Engineer: The target is a bacterial acetyltransferase: MSFLGIIVRLGQGLASRWRNVWFRALGVRMTGYVWLREVSIPRQWGDIFLEKGTSLDDGVVLLCSGPSSTGKIYIRGAYLNRYTMLDAHEKIEIGEGCMIGPHCYITDADHGTNRDIPVSKQPMRCEPVILERGVWLGAGVRVLKGVTIGEGAAVGAGAVVTKDVEAWSIVAGVPARVIGHRKG

The starting design is an antibody Fv: VH: EVQLVESGGGVVQPGRSLRLSCAASGFDFSDGWMHWVRQAPGKGLEWVAVISPDGEEKYYADSVKGRFTISRDNSKSTLYLQMNNLRAEDTAVYYCARDSYDFDPSTLRITIAITYWGQGTLVTVSS VL: QSVLTQPPSVSAAPGQKVTISCSGSSSNIEDNGVSWYQQLPGTAPKLLIYDNSKRPSGIPDRFSGSKSGTSATLGITGLQTGDEADYYCGTSNLSTMGTVFGGGTKLTVL

Predicted structure:
Amino acid sequence: MSFLGIIVRLGQGLASRWRNVWFRALGVRMTGYVWLREVSIPRQWGDIFLEKGTSLDDGVVLLCSGPSSTGKIYIRGAYLNRYTMLDAHEKIEIGEGCMIGPHCYITDADHGTNRDIPVSKQPMRCEPVILERGVWLGAGVRVLKGVTIGEGAAVGAGAVVTKDVEAWSIVAGVPARVIGHRKG
Amino acid sequence: EVQLVESGGGVVQPGRSLRLSCAASGFDFSDGWMHWVRQAPGKGLEWVAVISPDGEEKYYADSVKGRFTISRDNSKSTLYLQMNNLRAEDTAVYYCARDSYDFDPSTLRITIAITYWGQGTLVTVSS
Amino acid sequence: QSVLTQPPSVSAAPGQKVTISCSGSSSNIEDNGVSWYQQLPGTAPKLLIYDNSKRPSGIPDRFSGSKSGTSATLGITGLQTGDEADYYCGTSNLSTMGTVFGGGTKLTVL
């Protein structure tokens, strides 16, 4: 690593430590040091729970919403790669050791589809999303409301996960379906 | 060694029915998507049907929808094709085939291709 | 009519190189991995190439594959008389799990 490369990495570490101070002051609940690049947490800071060892890369968005500010996000020592968005209206939980690829979208809510009501006025439907420990998501994965992804499952890049995923399975496609299983 | 052995082919009259079987060995049959692919004499390959590992998802080519049914018995490691209301254009060698997936752990990209083929069983539909 | 278009035949002398094209669309070739199959006379098809360019174990490196946009190409160098066969391209769709095959190309080694 070059001398200039060492200086850049030291600066990144200092910026991350400053972001820890900054987001704690806003109310984000952290149990220890969290590696933070340029992330966006626009509101409901007290509803964001980050356990030590969590790593959030550039462009990650943690968005809590809901009619009564009901959304909560829990990240329990997982890695979220660049430009991944969590959009919580009730609860999104990311278990220990999860590896989330870039450009993923995880949401616990959708709108109704009544044709007599404009899309902007459809009621929200919320069901928690849970990624158990050790889950792998490839780039560009979508995880929809109410999904539980079991321990150690792997989701192929670009998949749309609409149903629960069994532990230690390998799923892919739109909609995601079981392609194989991880072997011990 | 992966082996797929088809049986049940023969000569039948139009409008009649025939059931093909494929005995599988050398892999975990319950863990794979299975296909039927056919080839009319002197013609190319035509995909016919596919079934999921648990048997709950089944997809068919338009040319056989409503007439053919794919099924599997995982306890016997056997794939089936029930062919009803047979037509002359169904005359072909029918291959039992299995997918394999390729999983890239660095990108989590998954690709799939038909990898293992049986030797085929001939179905002739003629009066 | 096949969704994937291949030339009906190609020929070349022993020792030479030949290429076989496969033309499709964004929904098949561009978006999915391309496979190639060899069918020797009187035998079942055999996988030569998967995921555009990868070779299964036991396939010699004189067989190669590539993809550009909505086209794929199988290349065979050092042609042998035993390479005389029908060659098919195919794509498998992770959304439908169905497979689409090209119409096939007969390779003659002169």

How does it sit?

Analyst: Every structure and binding effect here is predicted; none is measured. Numbering runs sequentially along each chain, without an antibody scheme. Residues marked VH or VL are the binder's, and unmarked ones are the target's.

CDR-H3 lays hydrophobic side chains across the strand residues I170, A172 and I179 and the loops around W136 and G156. CDR-H1, CDR-H2 and CDR-L3 converge on R177, and VH D31 hydrogen-bonds to H181 and forms a salt bridge with K183.

Engineer: VH I110, in CDR-H3, packs against G156, I170 and A172. Does VH I110F make the binder stickier in the prediction?

Analyst: No, it is predicted to be far less sticky, with no reliable placement on the target. The ring probably needs more room than this spot offers.

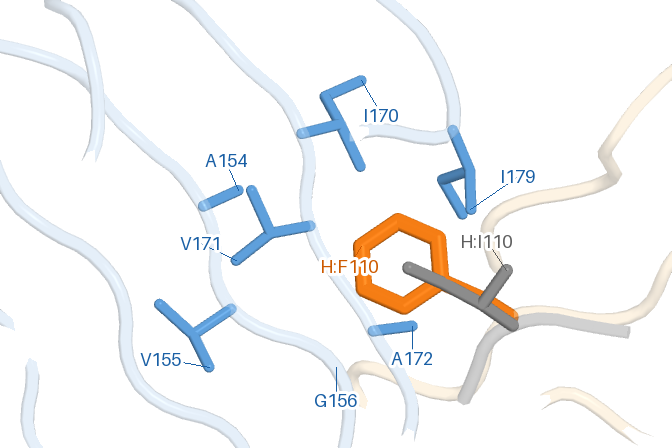
VH I110F beside target G156, I170 and A172, with the old side chain gray, the new one orange and target residues blue. Only one of the repeated predictions is pictured each time, with dashes for its possible hydrogen bonds; the text counts only contacts that most of the models share.

Engineer: Does VH I110L, at those same contacts, cost any predicted binding?

Analyst: Yes, much of the predicted binding is lost, and the pose is uncertain. Leucine matches isoleucine in size but branches farther from the backbone, so shape seems to matter as well as bulk.

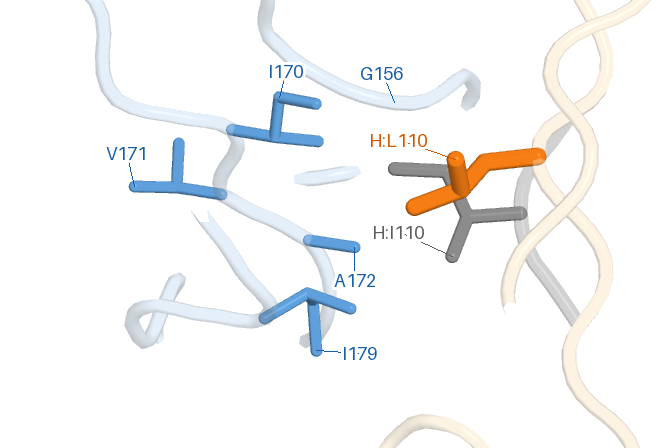
VH I110L with target G156, I170, A172 and I179.

Engineer: VL L94, in CDR-L3, hydrogen-bonds to R177 through its backbone. Evaluate VL L94A: better, worse or equivalent?

Analyst: A far worse predicted binder, without a dependable pose. Alanine keeps the backbone groups, so that bond doesn't explain the result. Leucine may fill space or support the loop.

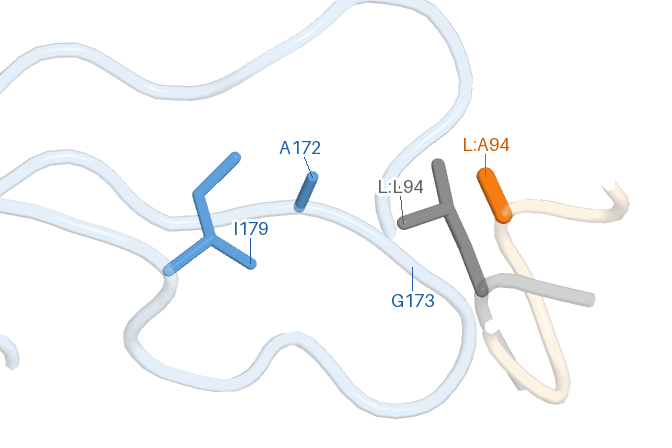
VL L94A near target A172, G173 and I179.

Engineer: VH E57, in CDR-H2, forms a salt bridge with R177. Say what VH E57Q does to the modelled interaction.

Analyst: It loosens the modelled interaction greatly, leaving the docking unresolved. Glutamine has nearly the same shape but no charge, which suggests that pairing with the positive arginine is what counts.

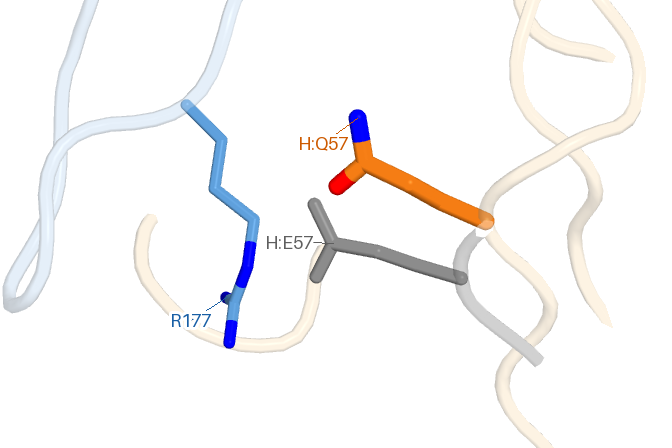
VH E57Q beside target R177.

Engineer: VH Y101, in CDR-H3, rests on I170, I179 and G180. Does VH Y101R reduce the expected affinity?

Analyst: Yes, expected affinity drops sharply, and no convincing complex emerges. A flexible, charged side chain is probably a poor substitute for a flat ring on these nonpolar residues.

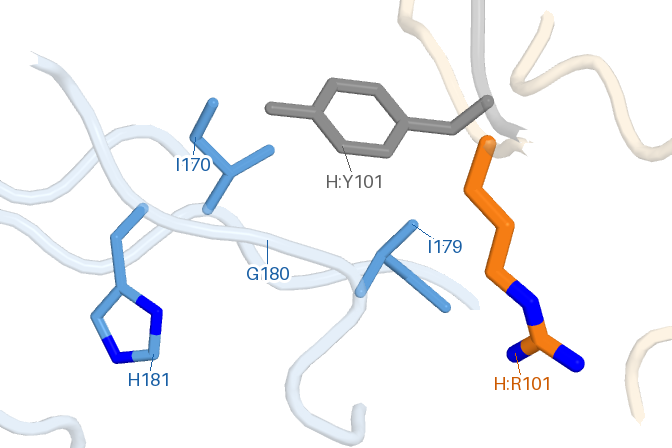
VH Y101R laid onto the earlier design's pose, with target I170, I179, G180 and H181.

Engineer: VH F103, also in CDR-H3, contacts W136 and A154. Is VH F103Y predicted to be stickier?

Analyst: No, far less sticky by prediction, and its position on the target is unclear. The only addition is a hydroxyl, which may crowd this nonpolar spot or lack a hydrogen-bond partner.

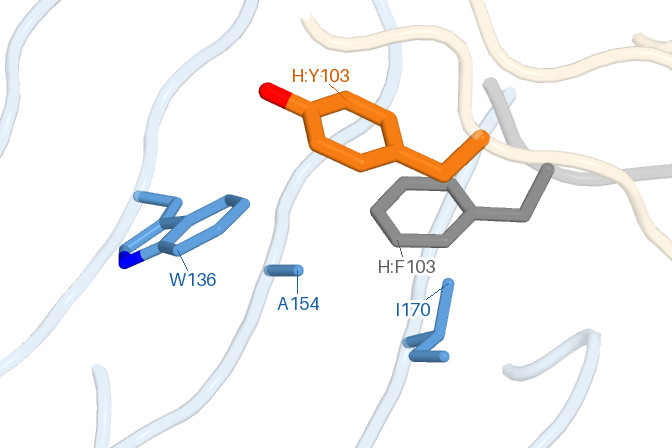
VH F103Y with target W136, A154 and I170.

Engineer: VH W33, in CDR-H1, lies against R177 and hydrogen-bonds to the V178 backbone. Does VH W33D cost anything in computed binding?

Analyst: Yes, computed binding falls steeply, with no trustworthy pose. Aspartate might attract arginine, but it lacks both the broad ring and its NH donor, and charge apparently cannot replace them.

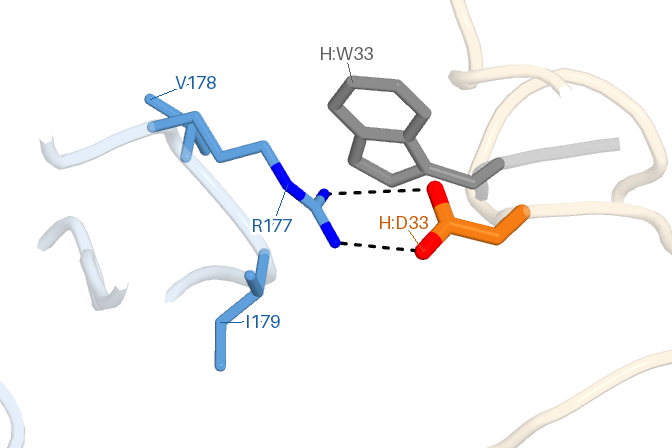
VH W33D with target R177, V178 and I179.

Engineer: VL S95, in CDR-L3, bonds to R177 through its backbone. How do you rate VL S95N?

Analyst: A better predicted binder, and it becomes the working design. VL N95 keeps the R177 bond, packs against V174 and hydrogen-bonds to the V174 backbone. The longer amide side chain likely reaches a loop that serine cannot.

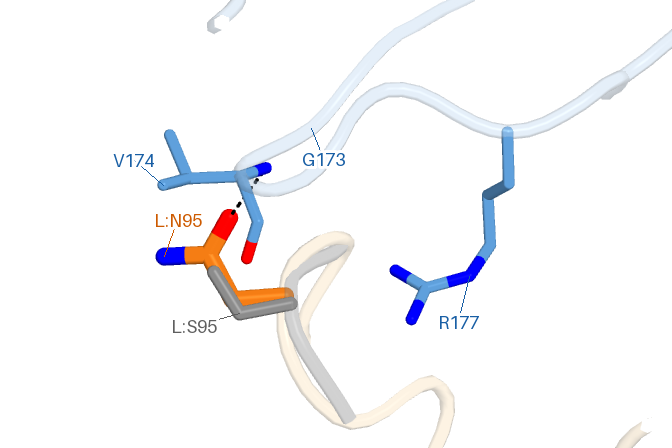
VL S95N with target G173, V174 and R177.

Engineer: VL M97, in the same CDR, touches R177 and I179. What does VL M97F do to the interaction in the model?

Analyst: It loosens the predicted interaction, so methionine stays. The ring touches the same residues, while VH Y101 gains a hydrogen bond to the H181 backbone and VH I110 reaches I179. However, VL N95 loses its packing on V174. The rigid ring may shift CDR-L3 where flexible methionine adapts.

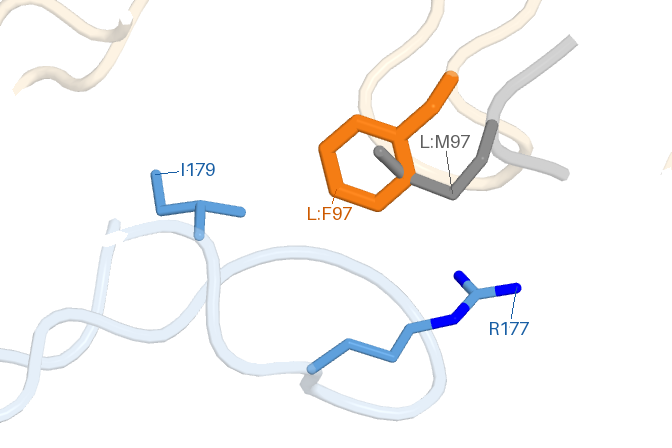
VL M97F with target R177 and I179.

Engineer: In the working design, VL L94 packs against A172 and I179 besides its backbone bond to R177. Does VL L94Y lower predicted affinity?

Analyst: Yes, predicted affinity is far lower, and the binder finds no clear placement. Tyrosine is probably too large for a space that alanine underfills.

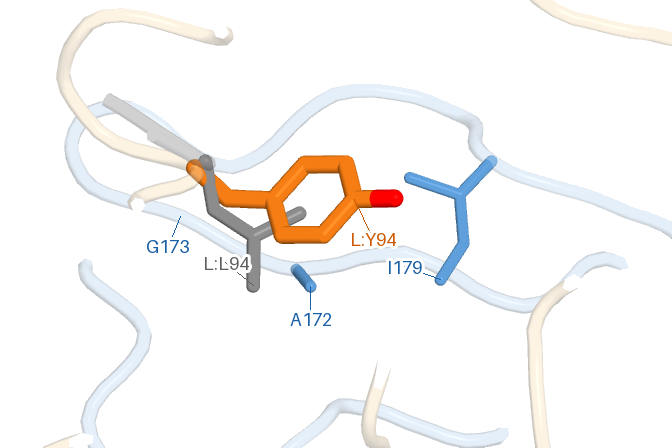
VL L94Y with target A172, G173 and I179.

Engineer: VL N95 has its packing and hydrogen bond at V174, plus the backbone bond to R177. Should we expect VL N95R to be stickier?

Analyst: No, the variant is expected to be much less sticky, with its pose in doubt. Arginine likely overshoots the V174 backbone, and it brings positive charge close to R177.

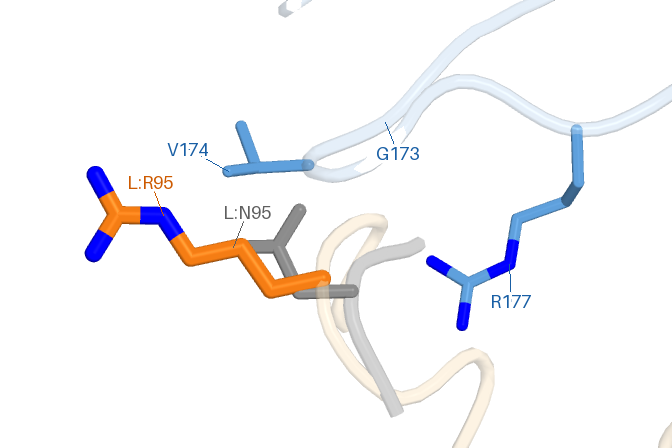
VL N95R with target G173, V174 and R177.

Engineer: Does VL N95F, at that same site by V174 and R177, cost modelled binding?

Analyst: Yes, modelled binding suffers heavily, and no pose is credible. Phenylalanine is bulky and its side chain cannot form the amide's hydrogen bond. Together with arginine, this suggests a site for a compact polar residue.

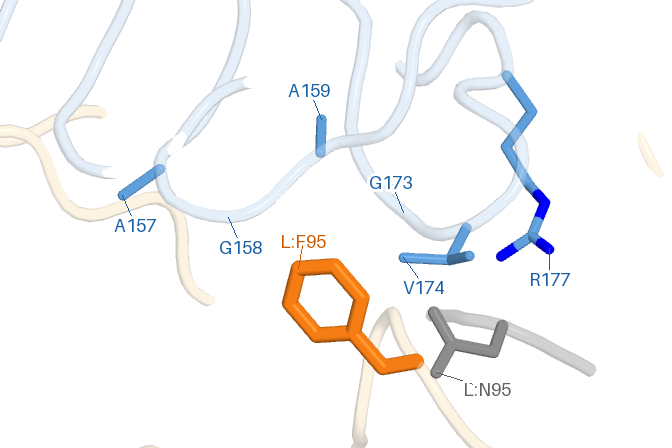
VL N95F with target A157, G173, V174 and R177.

Engineer: Back at VL L94, against A172 and I179, is VL L94Q better, worse or equivalent?

Analyst: Far worse as a predicted binder, again without a settled pose. Glutamine is close to leucine in size but polar. With the alanine and tyrosine variants, that points to a need for medium-sized hydrophobic packing.

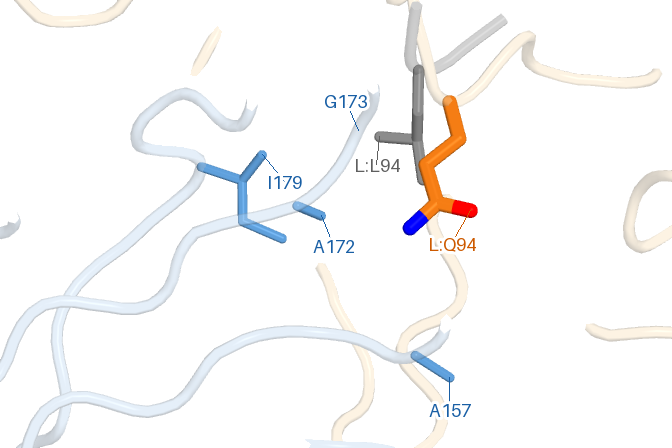
VL L94Q with target A157, A172, G173 and I179.

Engineer: VH Y59, in CDR-H2, hydrogen-bonds to R177 in the working design. Say what VH Y59A does to the computed interaction.

Analyst: Nothing notable; the computed interaction holds, and the working design keeps tyrosine. Alanine makes no lasting contact with the target. The lost bond seems dispensable, perhaps because R177 has several other partners.

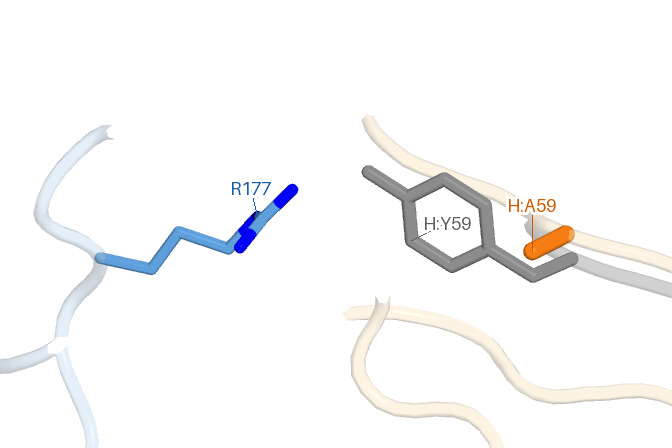
VH Y59A near target R177.

Engineer: VH F103 still lies against W136 and A154. Does VH F103I reduce the expected affinity?

Analyst: No, it raises expected affinity and joins VL S95N in the working design. Isoleucine gives up those contacts and only grazes I170, so contacts don't explain the gain. A smaller nonpolar residue may let CDR-H3 settle more easily, which would also fit the tyrosine result.

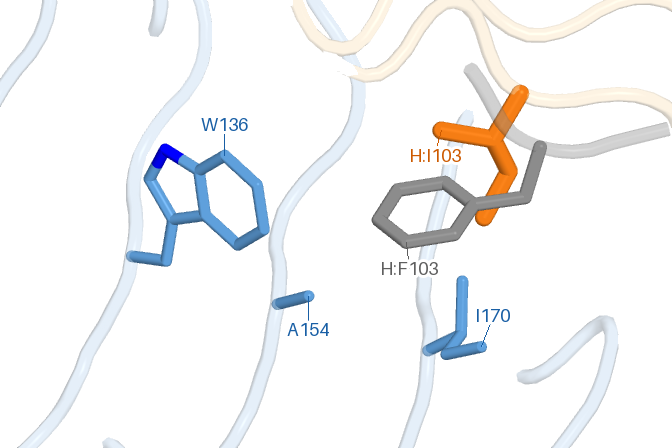
VH F103I with target W136, A154 and I170.

Engineer: VH L108, in CDR-H3, covers W136, L137 and G138 and shares a backbone-to-backbone hydrogen bond with A157. Does VH L108G make the modelled binder stickier?

Analyst: No, it is modelled as less sticky, so leucine stays. The A157 bond survives, but the packing goes. Elsewhere, VH D28 gains a salt bridge with K183, VH D31 bonds to the H181 backbone and VH I103 meets W136. These apparently don't offset the lost hydrophobic cover, and glycine may also make the loop floppier.

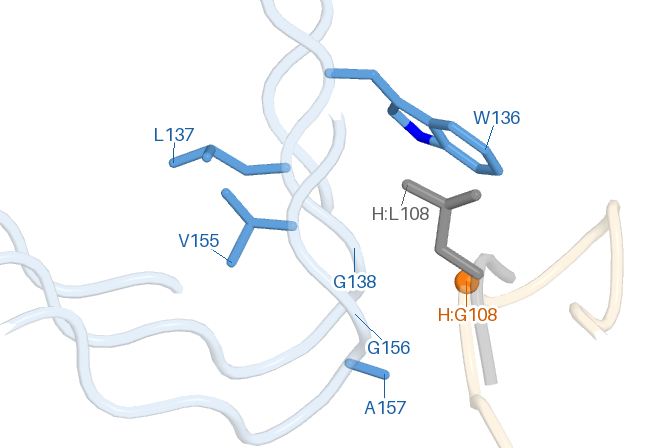
VH L108G with target W136, L137, G138 and A157.

Engineer: VH P53, in CDR-H2, has no consistent contact with the target. Does VH P53L cost any predicted binding?

Analyst: No, it gains predicted binding and is carried forward. Leucine packs against V178 and I179. VH D31 adds contact with G180 and a hydrogen bond to the H181 backbone, while VH Y101 loses touch with G180. The gain plausibly comes from covering nonpolar strand surface that proline cannot reach.

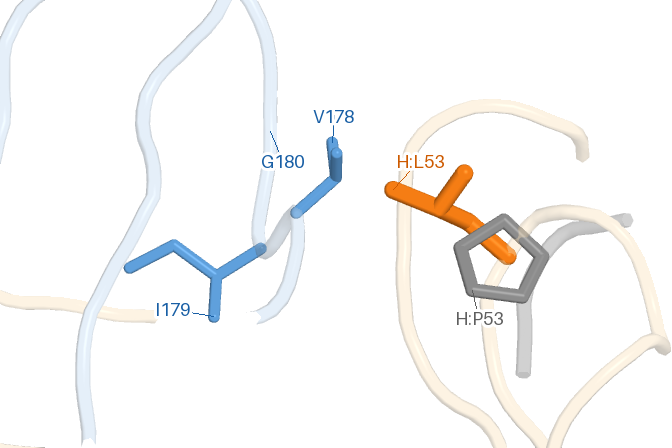
VH P53L with target V178, I179 and G180.

Engineer: Which design comes out best overall?

Analyst: The one with VH P53L + VH F103I + VL S95N. It is predicted to bind far better than the start, and its modelled interface is confident.

Its sequences are: VH: EVQLVESGGGVVQPGRSLRLSCAASGFDFSDGWMHWVRQAPGKGLEWVAVISLDGEEKYYADSVKGRFTISRDNSKSTLYLQMNNLRAEDTAVYYCARDSYDIDPSTLRITIAITYWGQGTLVTVSS VL: QSVLTQPPSVSAAPGQKVTISCSGSSSNIEDNGVSWYQQLPGTAPKLLIYDNSKRPSGIPDRFSGSKSGTSATLGITGLQTGDEADYYCGTSNLNTMGTVFGGGTKLTVL

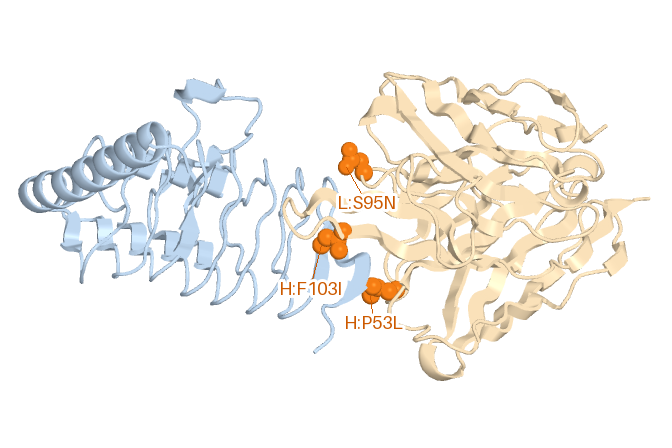
The whole final complex, with the target pale blue, the binder pale orange and side chains that differ from the start as orange spheres.

Engineer: What does this target want from a binder?

Analyst: The predictions favor closely fitted hydrophobic side chains on its strands and neighboring loops. That means isoleucine at VH 110 over G156, A172 and I179, tyrosine at VH 101 over I170 and I179, and leucines at VL 94 by A172, VH 108 by W136 and VH 53 by V178. Isoleucine is preferred at VH 103, though it makes no steady contact in the final model.

Around R177, they favor the ring of VH W33, the negative charge of VH E57, flexible VL M97 and backbone hydrogen bonds from CDR-L3, while VH Y59 appears optional. A compact amide at VL 95 suits the V174 backbone. VH D28 and VH D31 pair with K183, although no variant tests them.

They argue against larger rings at VH 110 or in CDR-L3, a hydroxyl at VH 103, arginine at VH 101 or VL 95, and trimming or adding polarity to the residues that do most of the packing. Even near matches, such as leucine at VH 110 or glutamine at VH 57, carry a large predicted cost.